Nanobody swaps against a Bacillales acetyltransferase

Target, an acetyltransferase from Bacillales (possibly one domain of it): MSVIEKEFNVRDLRYIIRSANEKDAQSLSEVRVQIDGETENMDREKGEAYIDESGFKQLIKEDIERAHNLFLVCEIKGSIVGFSRCEGKLLKREFHKAEFGVCVLKDYWGYGIGTNLLKETIKWADSTEIKKITLNVLETNEKAIMLYKTMVLKKKEY
Binder, the starting nanobody (VHH) of 120 residues: EVQLVESGGGLVQAGGSLRLSCAASGFTISKNNMYWYRQAPGKEREWVAAIALFGSTNYADSVKGRFTISRDNSKNTVYLQMNSLKPEDTAVYYCNVLIRRRDEPLKDYWGQGTQVTVSS

Predicted complex (target, then binder):
Amino acid sequence: MSVIEKEFNVRDLRYIIRSANEKDAQSLSEVRVQIDGETENMDREKGEAYIDESGFKQLIKEDIERAHNLFLVCEIKGSIVGFSRCEGKLLKREFHKAEFGVCVLKDYWGYGIGTNLLKETIKWADSTEIKKITLNVLETNEKAIMLYKTMVLKKKEY
Amino acid sequence: EVQLVESGGGLVQAGGSLRLSCAASGFTISKNNMYWYRQAPGKEREWVAAIALFGSTNYADSVKGRFTISRDNSKNTVYLQMNSLKPEDTAVYYCNVLIRRRDEPLKDYWGQGTQVTVSS
């Protein structure tokens, strides 16, 4: 699924949240590598699933086509600095459930990017069969984990 | 200390070309998104081009196909190749980076700018 682009201004930082497209795939692969490196530990790279440009193209294509998936990016001055995925379940009896993951470049923390990616995802999910969103850690660095924990604590009841 | 120094501006006839340079010091350009902006007389400063830290590029619609942003990481320098120049491209051109210094907010750093004048 896709959403309309939205502009934000938080603490004098302007950014755009929009649906990913296939042209973002190279930048997303590189942003993912940078985020992994921000928690730098040689052993972590060995244990993590790598997604290259073609992998991100496939994910974006699938998420656009699926009714219960949403892939968002955060863009500043034409450059991607973060992204999120909401991934619905494959079985019809589980369509009320989805998993959410978010990654933001460390230098761009503290401006509500992760929170606004989640808020836009929840807003979209209200128009779907999704009733429950589980936060899933897609990143391993300490400050991304802190952002993830903050979002879990704001869990909404329907 | 973050510094950006632009050069390569000048007077050129319409249809001509210029190459701008931005020498950076106090940070590593390969670890940052880098930008070109311009400001025409009586107008607000406007975004022109971006090069992402991994090399992907993006352009304002008004310059697409005519301008190319590039970099040389070994010289810590960003470039703007400007082709098919128009009188509307007349402006002061600024190099820009948005950087977080340790424990500080994100801050924009600007060069002093270089004048580009395109005569008809």

Residues of both proteins are numbered sequentially along the chains shown, so the nanobody numbers don't follow an antibody numbering scheme. Acetyltransferases move an acetyl group from acetyl-CoA onto a substrate.

The site on the target is a mixed surface. Helices contribute Q26, S27, E30, V33 and Q34, strands contribute L13, E75, I76, S79 and V81, and loops contribute K77, G78, K106, D107, Y108, W109 and Y111. The starting nanobody meets it with all three CDRs and some framework. Around target K77, binder Y35, Y37 and W47 make packing contacts, W47 also hydrogen-bonds to the K77 backbone, N96 hydrogen-bonds to K77, and D108 forms a salt bridge with it. In CDR2, F54 lies against target E30 and Q34, S56 hydrogen-bonds to S27, and N58 hydrogen-bonds to the backbone of G78. In CDR3, R100 hydrogen-bonds to the backbone of D107 and W109, while L106 sits against L13, Y108 and Y111 and uses its own backbone to hydrogen-bond to Y111. N33 in CDR1 packs against S79.

Nothing here is measured: the structures are computed, and each change in binding reflects how a structure prediction model rates the variant's interface. Each candidate carries one swap on the incumbent, the best design so far.

The first candidate is L53I, in CDR2. It outperforms the starting design in silico and becomes the incumbent. Both side chains only graze target Q34, and the one recorded change elsewhere is a loss, that of the N33 contact with S79. Leucine and isoleucine are equally greasy and differ mainly in shape, so the contacts don't account for the predicted gain.

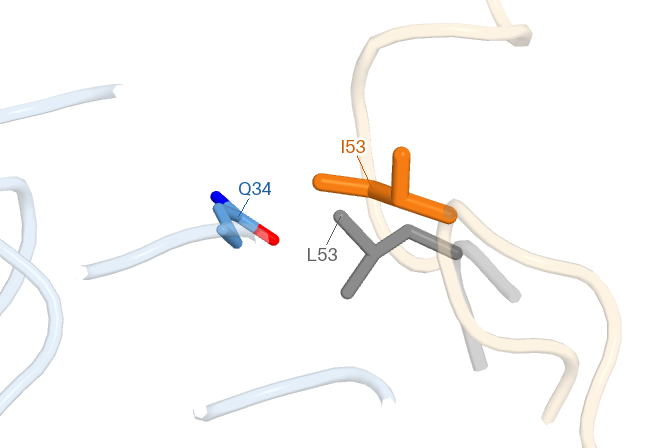
The L53I swap near target Q34, with the old side chain in gray, the new one in orange and the target in blue. Only one of the repeated predictions is pictured each time, with dashes for its possible hydrogen bonds; some don't hold up in repeat predictions, and the text doesn't count them.

Next comes N58L, at the end of CDR2. Predicted binding is far weaker, and the incumbent stays. N58 uses its side chain to hydrogen-bond to the backbone of target G78. Leucine has no polar group to do that, which probably contributes to the drop. The model doesn't settle on a reliable placement for this variant, so its new contacts can't be read.

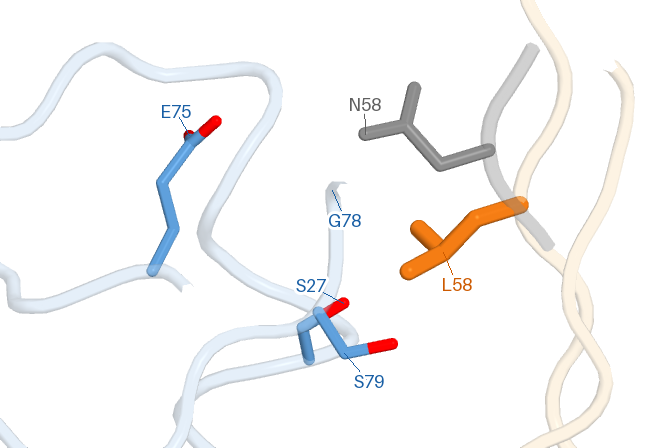
The N58L swap, with target residues S27, E75, G78 and S79.

N32Y changes a CDR1 residue that has no steady contact with the target. Computed binding goes up, and the tyrosine is carried forward in the new incumbent. Y32 now makes a light contact with target D107. Tyrosine is larger than asparagine and can reach further, which may be how it gets there, but so slight a touch explains only part of the predicted gain at best.

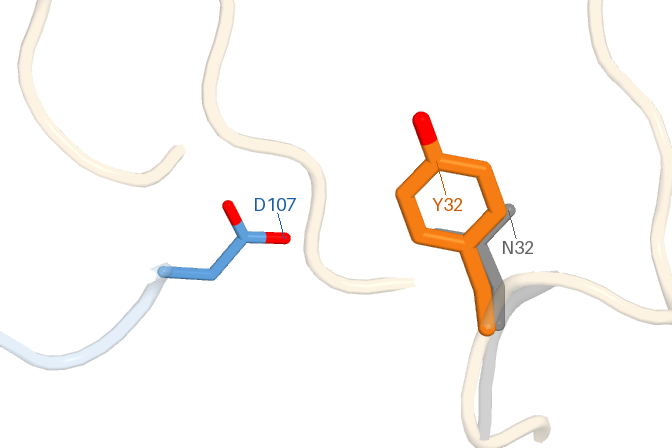
The N32Y swap and target D107.

R100V, in the middle of CDR3, is predicted to be severely damaging, so R100 is kept. In the incumbent this arginine hydrogen-bonds to the backbone of target D107 and W109 and also lies against D107. Valine is short and uncharged and can't form side-chain hydrogen bonds, so the likely cost is that polar anchor. The variant's own interface is too uncertain to describe.

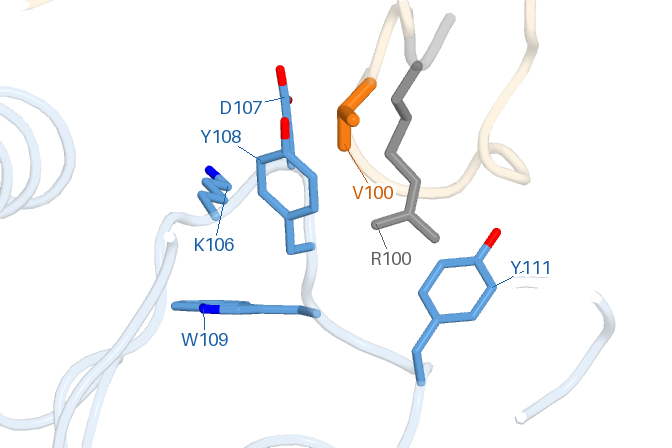
The R100V swap laid onto the earlier design's pose, with target residues K106, D107, Y108, W109 and Y111.

Y35E is in CDR1, facing target K77. It underperforms the incumbent by a wide margin in silico and is dropped. On paper, a negative charge next to a lysine looks attractive. But Y35 offers K77 a broad aromatic surface, which glutamate lacks, and binder D108 already supplies an acidic partner. Losing the aromatic ring is a plausible reason for the fall, though without a dependable pose for E35 it remains an inference.

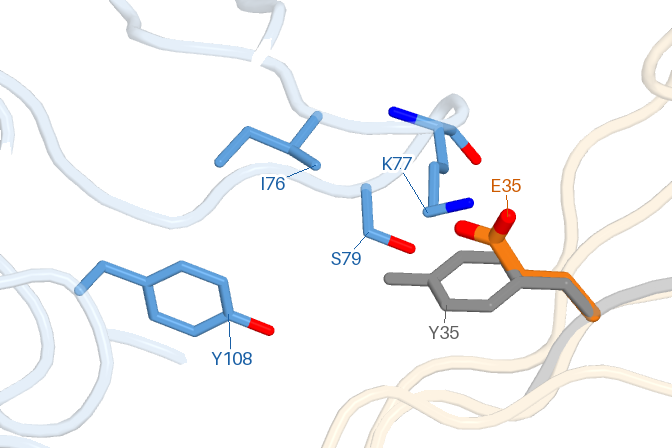
The Y35E swap laid onto the earlier design's pose, with target residues I76, K77, S79 and Y108.

R100I returns to the CDR3 arginine. Computed binding goes down steeply, and the incumbent holds its place. Isoleucine is bulkier than valine but just as unable to replace the side-chain hydrogen bonds to the D107 and W109 backbone. The result fits the idea that this spot needs polar chemistry more than greasy bulk. Again, the model gives no trustworthy view of the new contacts.

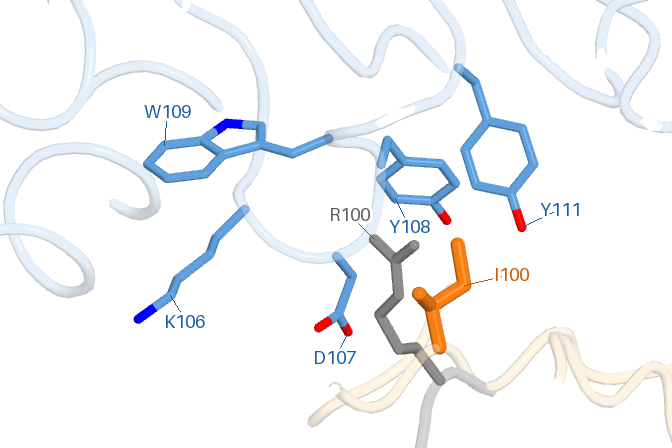
The R100I swap laid onto the earlier design's pose, with target residues K106, D107, Y108, W109 and Y111.

A50Y puts a large aromatic residue where a small alanine brushes target K77, G78 and S79. Predicted binding is much weaker, and A50 stays. This time the contacts can be read, and several are new: Y50 packs against G78 and hydrogen-bonds to its backbone, while N33 and Y35 both hydrogen-bond to S79. Against that, W47 loses its packing on K77 and its hydrogen bond to the K77 backbone, and Y37 trades a hydrogen bond with K77 for packing. The added bulk probably disturbs the neighbors that hold K77, and the new contacts don't make up for it.

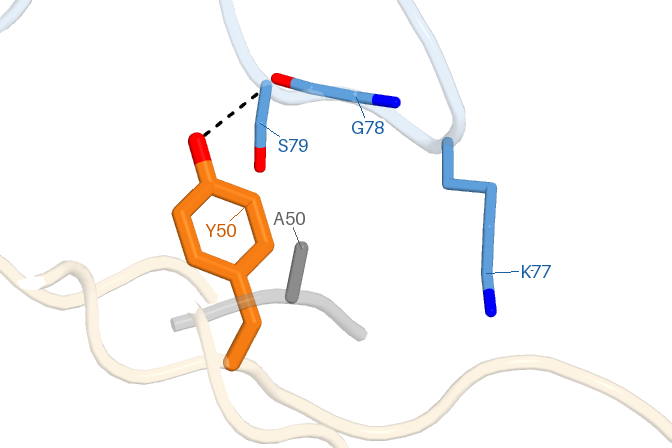
The A50Y swap, with target residues K77, G78 and S79.

F54T, in CDR2, replaces a large aromatic side chain with a small, partly polar one. The model predicts a large loss, and F54 remains. F54 packs against target E30, V33 and Q34. Threonine has much less greasy surface to offer there, which is the simplest explanation, although its own contacts aren't resolved with any confidence.

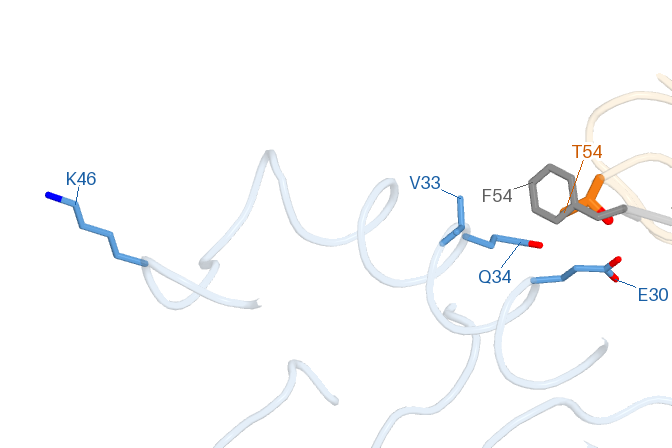
The F54T swap, with target residues E30, V33, Q34 and K46.

L106W swaps one hydrophobic residue for a much larger one near the end of CDR3. It is predicted to be highly damaging and isn't adopted. L106 nestles against target L13, Y108 and Y111, and its backbone hydrogen-bonds to Y111. Tryptophan keeps the greasy character, so size is the likelier problem. Where W106 would sit is unclear in the model.

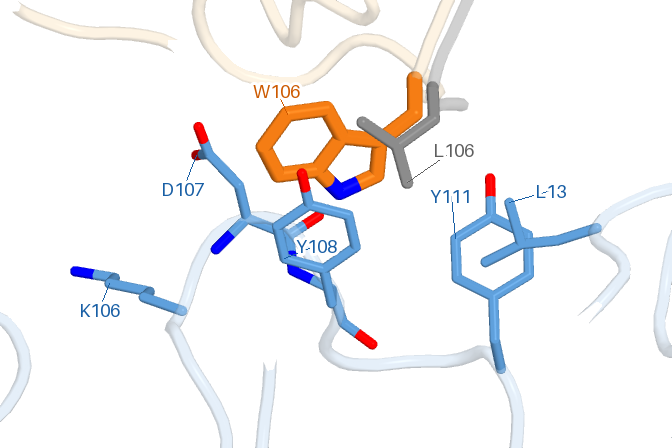
The L106W swap laid onto the earlier design's pose, with target residues L13, K106, D107, Y108 and Y111.

R100P tries proline at the CDR3 arginine. In silico it falls far short of the incumbent, which is unchanged. Proline, like valine and isoleucine, has no side-chain group to hydrogen-bond to the backbone of D107 and W109. It is also unusually rigid and could alter the loop, but this candidate can't separate the two effects, and its pose is not reliable.

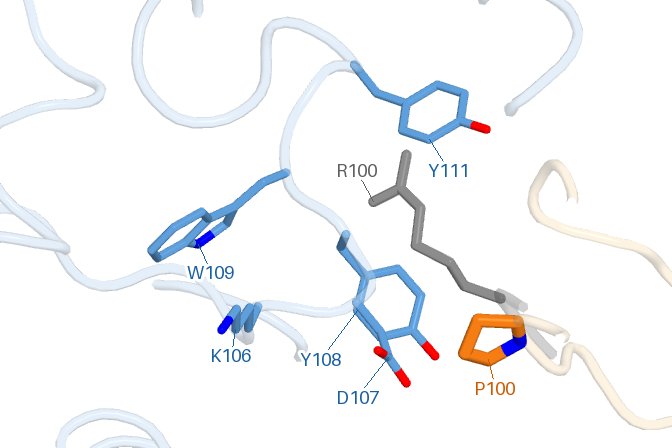
The R100P swap laid onto the earlier design's pose, with target residues K106, D107, Y108, W109 and Y111.

S56F places an aromatic ring in CDR2 where a small serine packs against target S27 and hydrogen-bonds to E30. Predicted binding is weaker, a plain loss rather than a collapse, and S56 is retained. The phenylalanine does find surface, packing on Q26 and S27, but it can't hydrogen-bond through its side chain, and the link to E30 is gone. Trading a polar contact for a greasy one appears to be a poor exchange beside an acidic residue.

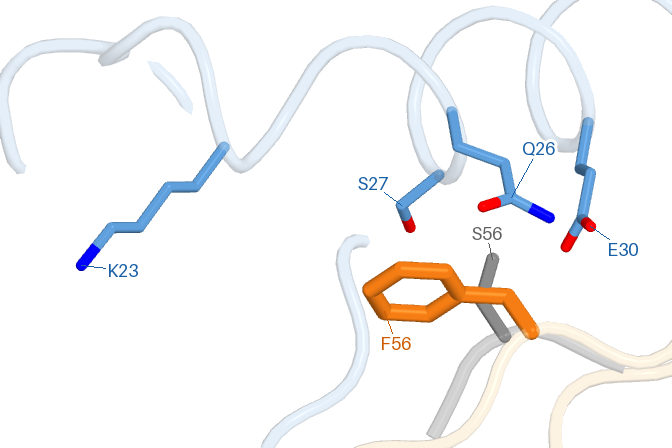
The S56F swap, with target residues K23, Q26, S27 and E30.

F54L goes back to the CDR2 phenylalanine, this time with a smaller hydrophobic residue. It outperforms the incumbent in silico and takes its place. L54 packs on the same three target residues as F54 did, E30, V33 and Q34, and the neighboring I53 now packs on Q34 as well. The more compact side chain may leave room for that extra contact, which would fit the predicted improvement without proving its cause.

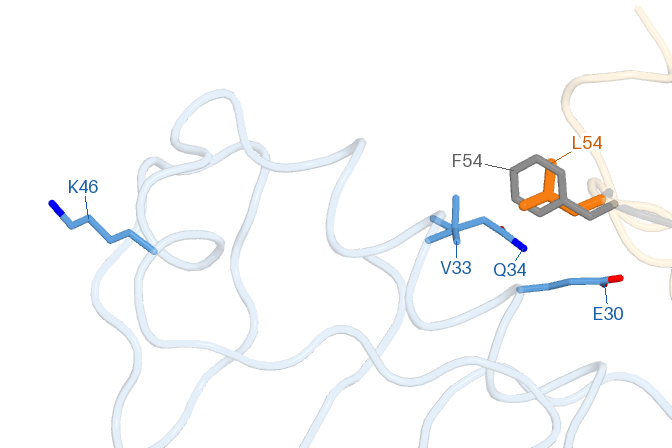
The F54L swap, with target residues E30, V33, Q34 and K46.

L106S takes the CDR3 leucine in the opposite direction from tryptophan, to something small and polar. Computed binding drops sharply, and L106 stays. Serine has little greasy surface to set against target L13, Y108 and Y111, which is the probable weakness. The backbone hydrogen bond to Y111 doesn't depend on the side chain's identity in principle, but whether it survives can't be told from so uncertain a pose.

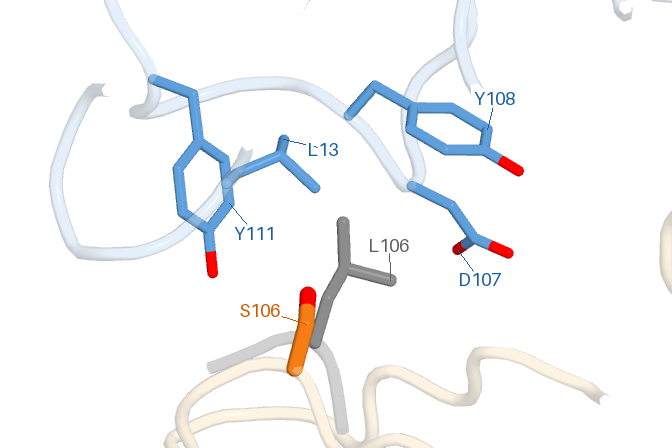
The L106S swap laid onto the earlier design's pose, with target residues L13, D107, Y108 and Y111.

L98N, also in CDR3, exchanges a hydrophobic side chain for a polar one of similar size. It is predicted to be very damaging, and the incumbent keeps its leucine. L98 packs against target K77, whose long side chain has a greasy stretch below its charge. Asparagine is poorly suited to cover that stretch, a reasonable if unconfirmed explanation, since N98 has no clear position in the model.

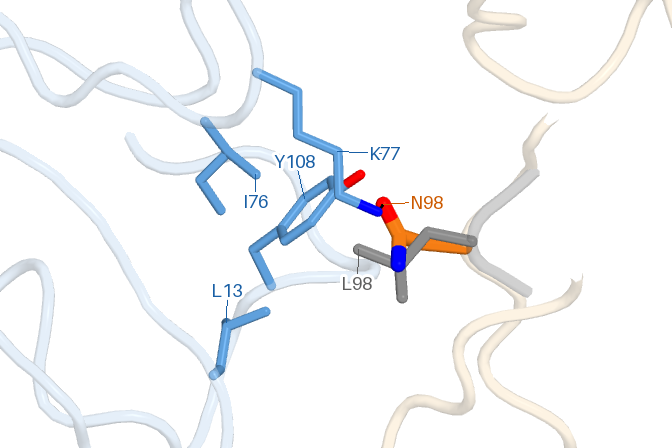
The L98N swap, with target residues L13, I76, K77 and Y108.

R100L offers the arginine position a longer, flexible hydrophobic residue. Predicted binding is far weaker once more, and R100 is kept. Leucine, like the other residues tried here, lacks a side-chain group that could hydrogen-bond to the backbone of D107 and W109. All four replacements share that deficit, whatever their shape, though the model doesn't show with confidence what L100 touches.

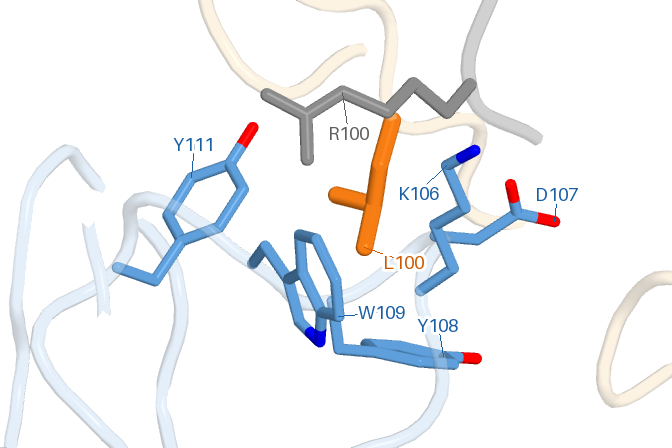
The R100L swap, with target residues K106, D107, Y108, W109 and Y111.

I53H replaces the CDR2 isoleucine with a polar aromatic residue. It is predicted to be tolerated, with binding about the same, so the incumbent isn't replaced. H53 still packs on target Q34. Elsewhere, N33 regains its contact with S79 while L54 lets go of Q34, a gain and a loss that may roughly cancel. Q34 is polar but also has a greasy stretch, so it can plausibly accept either side chain.

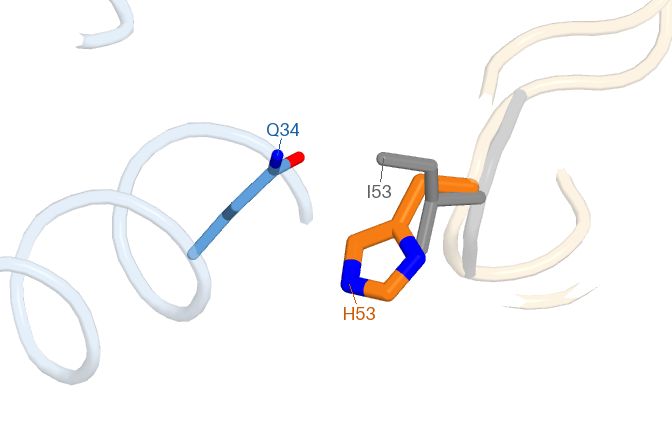
The I53H swap and target Q34.

L54S tests a small polar residue at the CDR2 position now held by leucine. The model predicts a severe loss, and L54 stays. L54 packs on target E30, V33 and Q34, and serine is too small and polar to cover the same surface well. That matches the threonine result at this position, with the same caveat that the variant's contacts are not dependable.

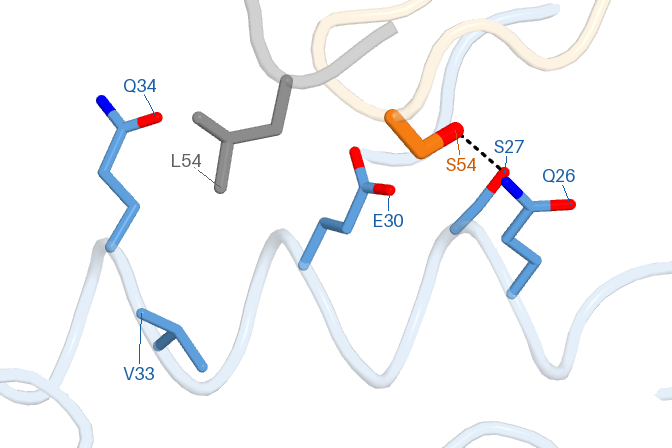
The L54S swap, with target residues Q26, S27, E30, V33 and Q34.

The best design overall therefore carries L53I, N32Y and F54L, and its predicted binding is much stronger than that of the starting nanobody. Final nanobody: EVQLVESGGGLVQAGGSLRLSCAASGFTISKYNMYWYRQAPGKEREWVAAIAILGSTNYADSVKGRFTISRDNSKNTVYLQMNSLKPEDTAVYYCNVLIRRRDEPLKDYWGQGTQVTVSS

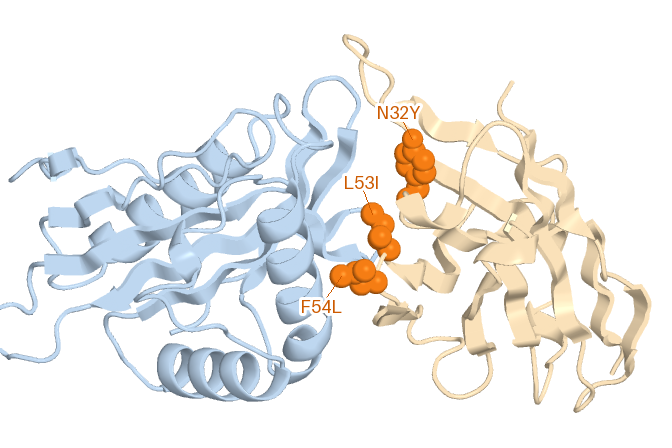
The whole final complex, with the target in pale blue, the binder in pale orange and the side chains that differ from the start as orange spheres.

What the predictions favor for this target is a nanobody that holds K77 from several sides, with a greasy patch on either flank and a few well-placed polar contacts. Around K77, they favor keeping the aromatic Y35 and the hydrophobic L98. Y37, W47, N96 and D108 also contact K77 in the final model, but they were never swapped, so their individual importance is untested. Position 50 is best left small, since a tyrosine there forms new contacts yet comes with the loss of those made by W47.

On the helical side, position 54 wants a medium-sized hydrophobic residue against E30, V33 and Q34. Leucine is predicted to beat phenylalanine, while threonine and serine both fare very badly. Position 53 is more forgiving: isoleucine is favored over leucine, and histidine does about as well as isoleucine. Position 56 suits a small polar residue that can hydrogen-bond near S27 and E30, and N58 should keep its side-chain hydrogen bond to the G78 backbone, judging from the single replacement tried at each.

In CDR3, R100 is the residue to protect. Valine, isoleucine, proline and leucine all fail badly in the model, consistent with a need for side-chain hydrogen bonds to the backbone of D107 and W109, although no other polar residue was tried. L106 appears to need a hydrophobic side chain of moderate size in the pocket formed by L13, Y108 and Y111, because both a much larger and a small polar one are predicted to be very costly. At position 32, a tyrosine near D107 is predicted to help, for reasons the contacts only partly show.

The swaps to avoid are greasy replacements for residues whose side chains hydrogen-bond to the target, small polar replacements for residues that cover its hydrophobic patches, and added bulk where the binder already fits closely.